The starting design is a 116-residue nanobody (VHH) modelled against a HicA family toxin of a type II toxin-antitoxin system from Neptunevirus. All structures and binding effects described here are computed, and none has been measured.

Target sequence: MSRSTRPLKMKEAMQLILQNGASVTPGGKHLKVTHPLHERVFTLPRGGSNKRPTLSPGMSSELVKYLRQCKELAAV

Starting nanobody: QLQLVESGGGLVQAGGSLRLSCTASGSTRAMGWFRQGPGKEREFVAVINTKRGDTSYVDSVKGRFTISRDNAKNTLYLQMNSLKSEDTAVYYCAAVLRSDSRDWYWGKGTRVTVSS

Residues are numbered sequentially along each chain, not by an antibody scheme. The nanobody sits mainly on the target loop from His35 to Glu39. Its Val47, Asn49, Asp54 and Ser56 gather around target Pro36, while its Val47 and Trp104 meet target Leu37. Binder Arg29, Asn49 and Arg52 hydrogen-bond to the loop's backbone, and binder Phe34 and Trp106 rest against the target's last residue, Val76. Each variant makes one swap in the parent sequence, meaning the best design so far, and is compared with it.

## Variant 1: A30V

A30V enlarges a binder alanine that only grazes target Pro36 and Leu37. The mutant is predicted to bind less avidly than the parent sequence. It yields no reliable pose, so we can only infer that valine's two extra methyl groups lack room.

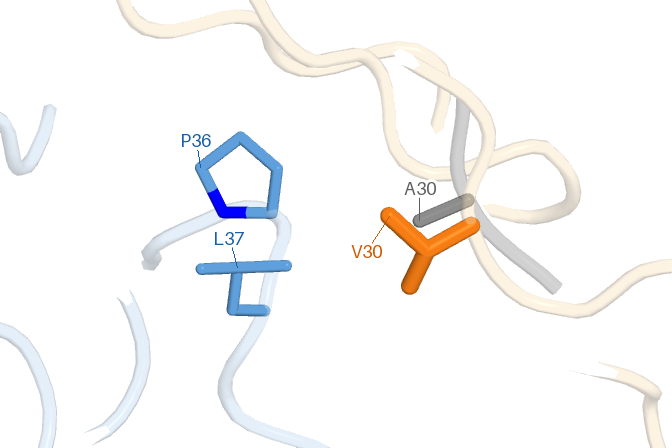
A30V beside target Pro36 and Leu37, with the old side chain in gray, the new one in orange and target residues in blue. Each close-up shows one of several predicted models, with close polar atoms joined by dashes; the text counts only contacts that most of the models share.

## Variant 2: D54N

Binder Asp54 hydrogen-bonds to target Thr34 and lies against both Thr34 and Pro36. When binding is computed for D54N, the result is a loss relative to the parent sequence. No trustworthy pose emerges. Asparagine has nearly the same shape, so the charge or the second acceptor oxygen probably matters.

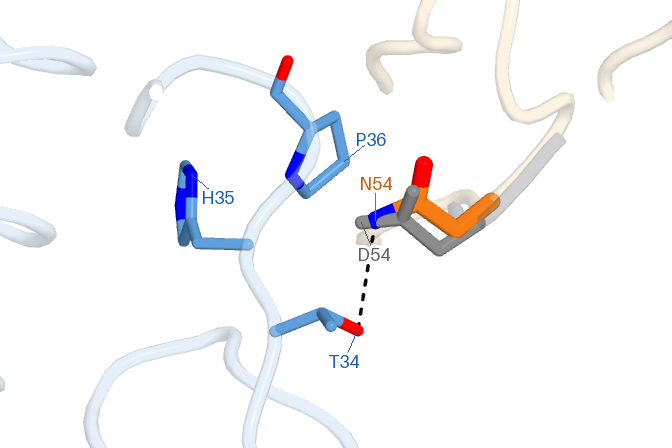
D54N with target Thr34, His35 and Pro36.

## Variant 3: R29M

R29M removes a binder arginine that hydrogen-bonds to the backbone of target Leu37. Predicted binding is flat against the parent sequence. Methionine leans on Leu37 instead, apparently trading a polar contact for a nonpolar one of similar worth. Ties are not carried forward, so arginine stays.

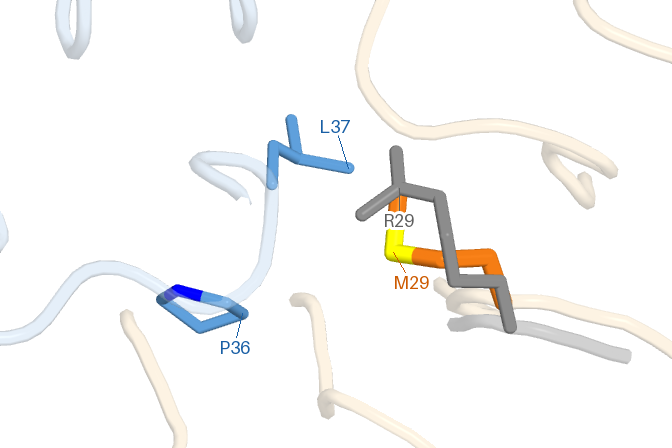
R29M with target Pro36 and Leu37.

## Variant 4: N49G

Binder Asn49 touches target Pro36 and hydrogen-bonds to its backbone. Think of N49G as a neutral swap for predicted binding. Glycine hardly reaches Pro36, and binder Asp100 now lies near the like charge of target Glu39. These contacts do not explain the tie.

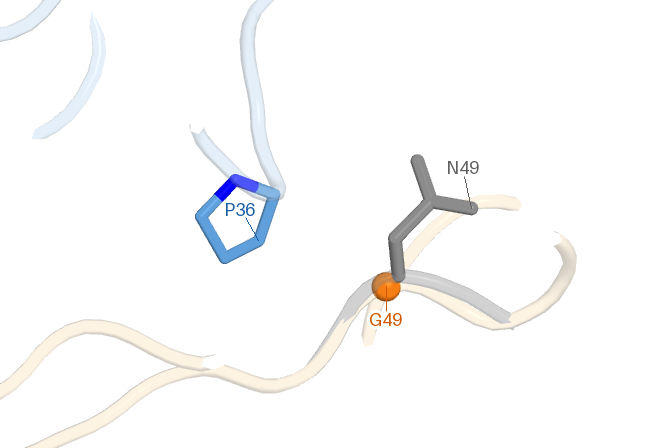
N49G with target Pro36.

## Variant 5: N49V

N49V puts a branched, nonpolar side chain where the same asparagine bonds to target Pro36. This mutant is expected to bind far less avidly than the parent sequence, and its placement is uncertain. Since glycine is tolerated, crowding by valine is a likelier cause than the missing hydrogen bond.

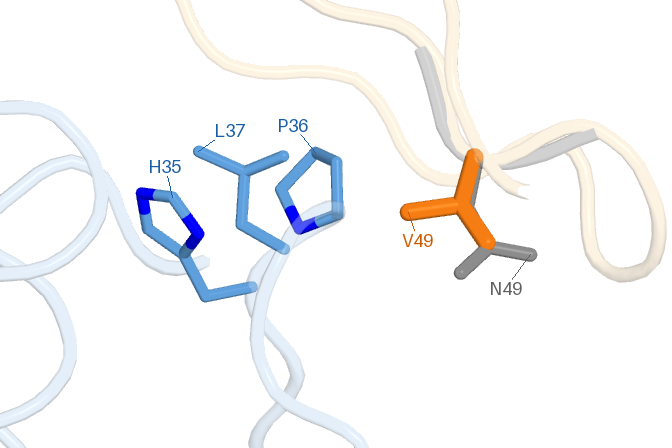
N49V laid onto the parent's pose, with target His35, Pro36 and Leu37.

## Variant 6: R29I

R29I replaces the binder arginine that reaches the backbone of target Leu37. Binding is modelled, and the result is a large loss relative to the parent sequence, with no dependable pose. Methionine is also nonpolar and does no harm, which points to isoleucine's branch next to the backbone.

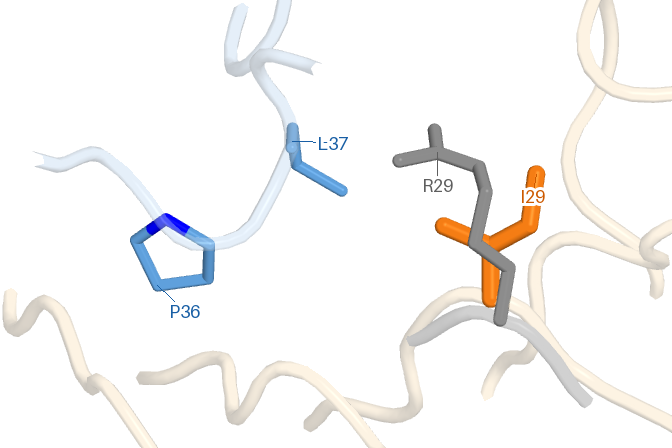
R29I laid onto the parent's pose, with target Pro36 and Leu37.

## Variant 7: S56I

Binder Ser56 hydrogen-bonds to the backbone of target Gly21 and touches target Pro36. With S56I on the binder, predicted binding is sharply down. The complex cannot be placed with confidence, but isoleucine has no hydroxyl and is plausibly too bulky for this spot.

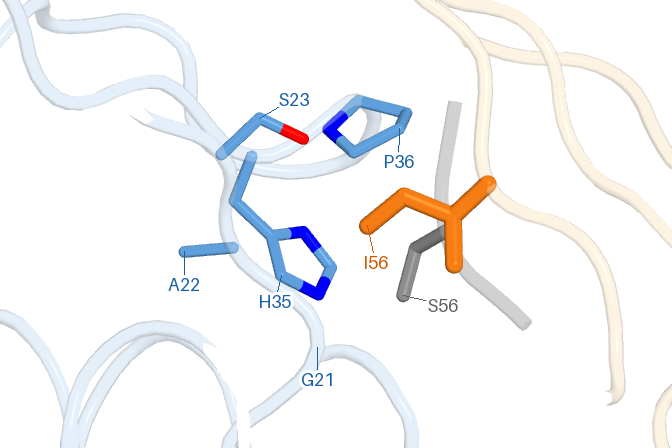
S56I with target Gly21, Ala22, Ser23, His35 and Pro36.

## Variant 8: S99P

Binder Ser99 lies against target Glu39 and hydrogen-bonds to it. Think of S99P as an upgrade to predicted binding. Proline still touches Glu39 without that bond, and binder Asp100 gains a hydrogen bond to the Glu39 backbone, although binder Trp106 leaves target Val76. Proline's ring restricts the backbone, so it may hold the nanobody's third binding loop in a useful shape. S99P joins the parent sequence.

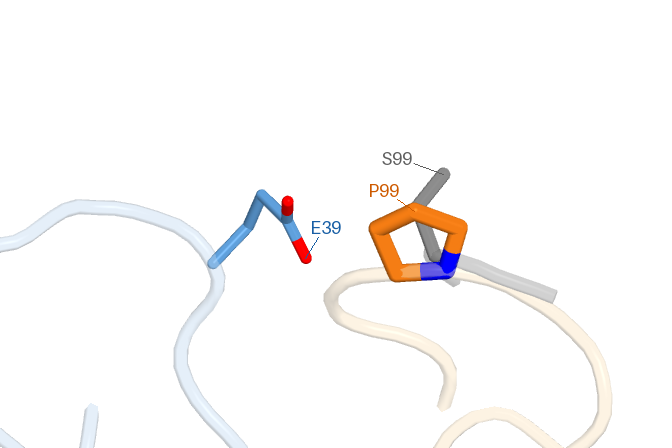
S99P with target Glu39.

## Variant 9: S56Y

S56Y places an aromatic ring where the binder's serine meets target Gly21 and Pro36. The mutant is predicted to bind much less avidly than the new parent sequence, and no credible pose results. Tyrosine has a hydroxyl too, but probably holds it too far out to stand in for serine's.

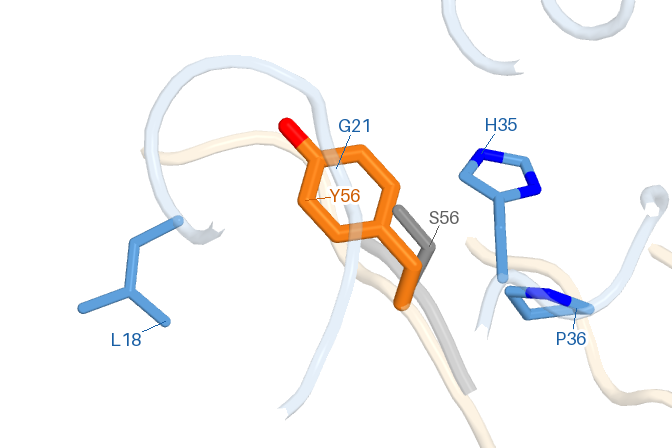
S56Y with target Leu18, Gly21, His35 and Pro36.

## Variant 10: D100N

Binder Asp100 touches target Glu39 and bonds to its backbone. Computing binding for D100N gives parity with the parent sequence. Asparagine keeps both contacts and adds a backbone-to-backbone hydrogen bond with target Leu37. The extra bond brings no evident benefit, so aspartate stays.

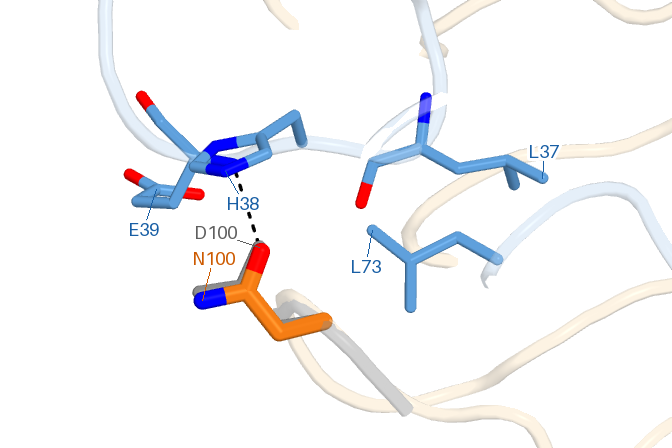
D100N with target Leu37, His38, Glu39 and Leu73.

## Variant 11: P99N

P99N exchanges the binder proline resting on target Glu39 for a polar residue. Modelled binding is down against the parent sequence. Asparagine touches and hydrogen-bonds to Glu39, as serine did, and binder Asp54 gains contact with target Thr34. Proline outranks both hydrogen-bonding residues, which suggests that loop shape matters more here.

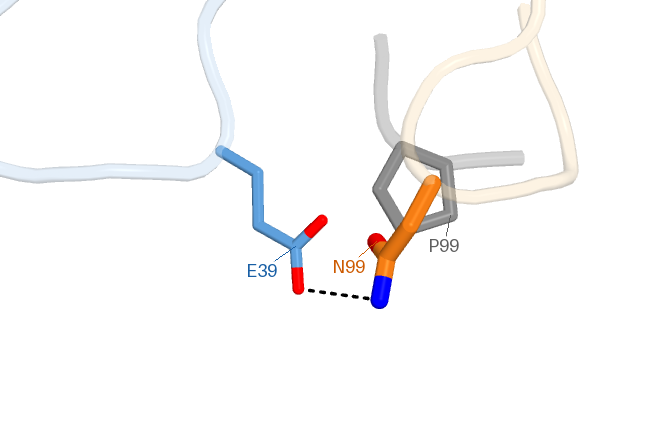
P99N with target Glu39.

## Variant 12: R29Y

In the current parent sequence, binder Arg29 merely brushes target Glu39. Think of R29Y as a predicted upgrade to binding. Tyrosine settles against target Leu37 and hydrogen-bonds to the backbone of target His38. Binder Phe44 also meets target Ala74, and binder Asp100 bonds to His38 and the Leu37 backbone, while binder Arg52 loses a bond to the Glu39 backbone. Tyrosine likely helps by offering a nonpolar surface and a polar tip together. R29Y is carried forward.

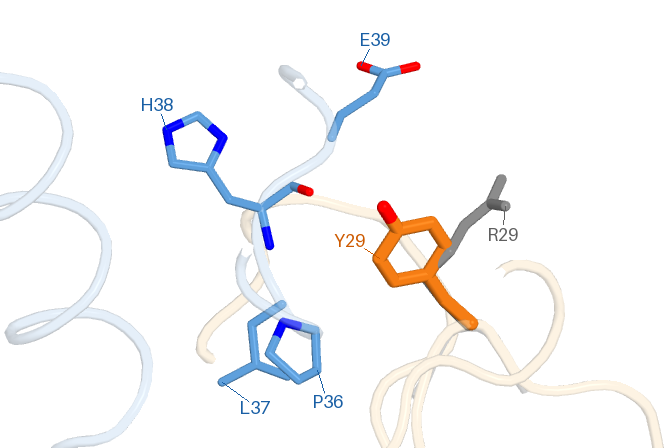
R29Y with target Pro36, Leu37, His38 and Glu39.

## Variant 13: V47I

V47I adds one carbon to the binder valine nestled against target Pro36 and Leu37. The mutant is expected to bind less avidly than the parent sequence. Isoleucine keeps both contacts, and binder Trp104 and Trp106 reach target Val76, but binder Phe44 loses target Ala74. The added bulk may shift how the nanobody sits.

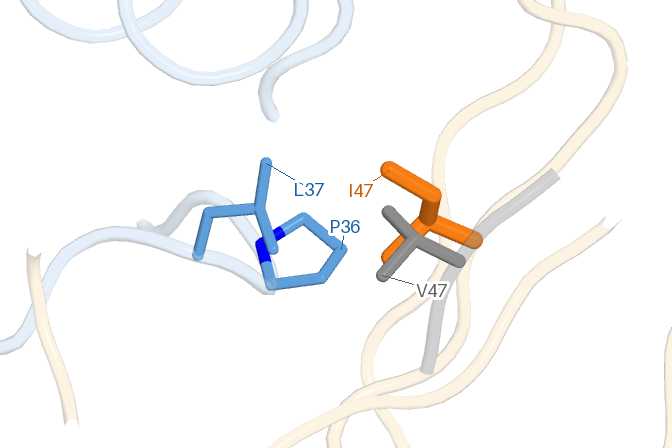
V47I with target Pro36 and Leu37.

## Variant 14: S56D

Binder Ser56 touches target Gly21 and Pro36 and bonds to the Gly21 backbone. For S56D, the computed result is a large loss of binding. Aspartate touches both residues but bonds to target His35 instead, and binder Phe44 leaves target Ala74. A charged carboxylate cannot donate a hydrogen bond as serine can, and may be costly to bury.

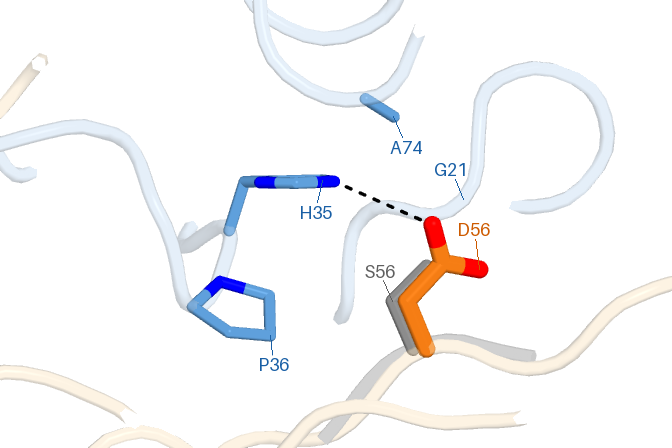
S56D with target Gly21, His35, Pro36 and Ala74.

## Variant 15: D100N

With binder Tyr29 in place, binder Asp100 bonds to target His38 and the backbones of target Leu37 and Glu39. It also rests on His38 and sits near Glu39's negative charge. With D100N on this binder, predicted binding is up. Asparagine preserves the contacts without the like-charge pairing, so relief of repulsion is the likely reason.

That pairing was absent from the parent sequence when the same swap tied earlier, a reminder that a swap's value depends on its surroundings. D100N is now kept.

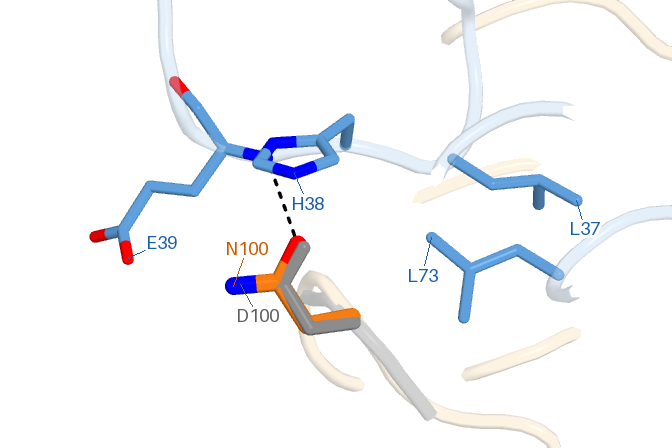
D100N with target Leu37, His38, Glu39 and Leu73.

## Variant 16: T55I

Binder Thr55 only skims target Gly21, Ser23 and Pro36. Think of T55I as neutral for modelled binding. Isoleucine's backbone bonds to Ser23, while binder Arg102 loses a bond to the backbone of target Ala75. The two changes may cancel, and threonine stays.

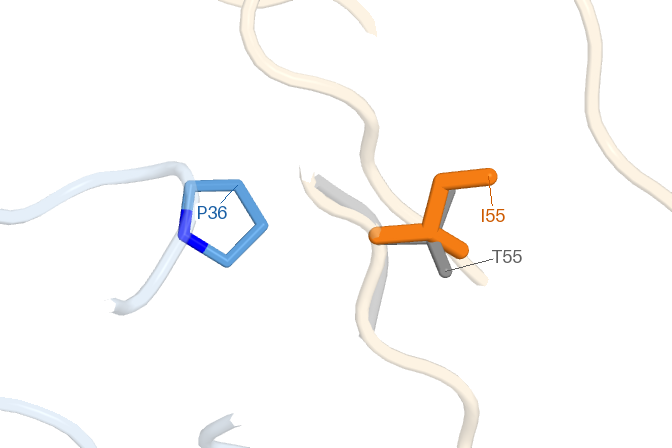
T55I with target Pro36.

## Variant 17: A30V

A30V is now made in the updated parent sequence, where binder Ala30 still makes scant contact with target Pro36 and Leu37. The mutant is predicted to bind far less avidly. Valine reaches Leu37, but binder Tyr29 and Val47 both lose it, and Tyr29 also loses its bond to target His38. New contacts from binder Arg52 and Asn100 to target Glu39, and from binder Asp54 to target Thr34, do not compensate. Valine seems to wedge its neighbours away from the loop.

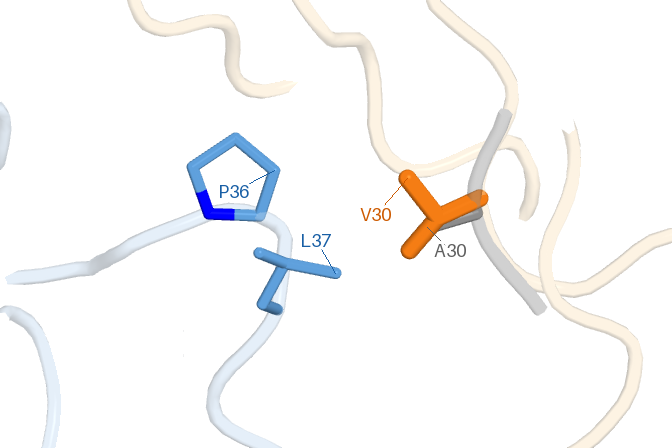
A30V with target Pro36 and Leu37.

## Variant 18: S56M

S56M substitutes a long, flexible side chain for the binder serine that bonds to target Gly21 and touches target Pro36. The modelled result is a large loss of binding relative to the parent sequence. Methionine spreads over target Gly21, His35, Pro36 and Ala74 but forms no hydrogen bond. Broader contact apparently cannot replace serine's close polar fit.

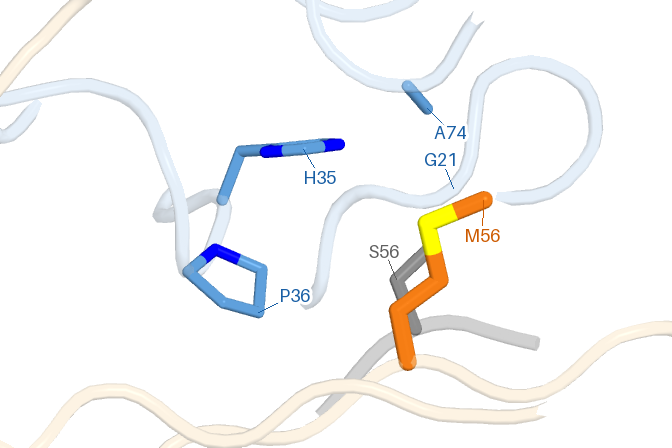
S56M with target Gly21, His35, Pro36 and Ala74.

## Variant 19: T55Q

T55Q replaces the binder threonine at the fringe of target Gly21, Ser23 and Pro36. Predicted binding is flat against the parent sequence. Like isoleucine, glutamine bonds to Ser23 through its own backbone, so the side chain probably matters little. The swap is not kept.

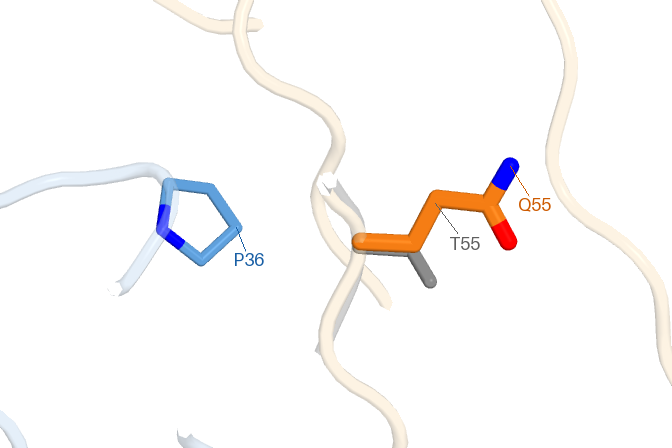
T55Q with target Pro36.

## The final design

The best design carries R29Y, S99P and D100N. It is predicted to bind far better than the start, and its interface is modelled with confidence.

Final nanobody: QLQLVESGGGLVQAGGSLRLSCTASGSTYAMGWFRQGPGKEREFVAVINTKRGDTSYVDSVKGRFTISRDNAKNTLYLQMNSLKSEDTAVYYCAAVLRPNSRDWYWGKGTRVTVSS

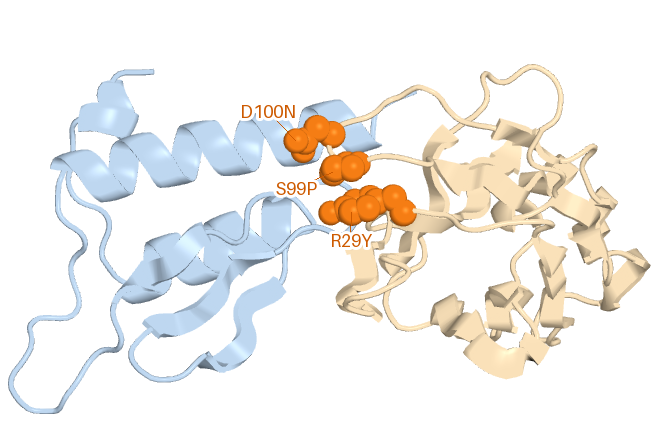
The final complex, with the target in pale blue, the binder in pale orange and the side chains changed by R29Y, S99P and D100N as orange spheres.

The predictions favor a binder that fits closely around target Pro36 and Leu37 while hydrogen-bonding to that loop's backbone. On the binder, they favor tyrosine at 29 for combined packing and bonding, proline at 99, probably for loop shape, and, alongside Tyr29, a neutral amide at 100 near target Glu39. Binder Phe34, Phe44, Arg52, Arg102 and Trp104 also contact the target, but no swap tests them.

Elsewhere on the binder, the predictions favor keeping small Ala30, compact Val47, acidic Asp54 and especially Ser56, whose hydroxyl reaches the backbone of target Gly21. Position 49 accepts asparagine or glycine, and position 55 tolerates both swaps tried. They argue against side chains that branch next to the backbone at 29, 30 and 49, extra bulk at 47, and larger residues at 56, even when these add contacts.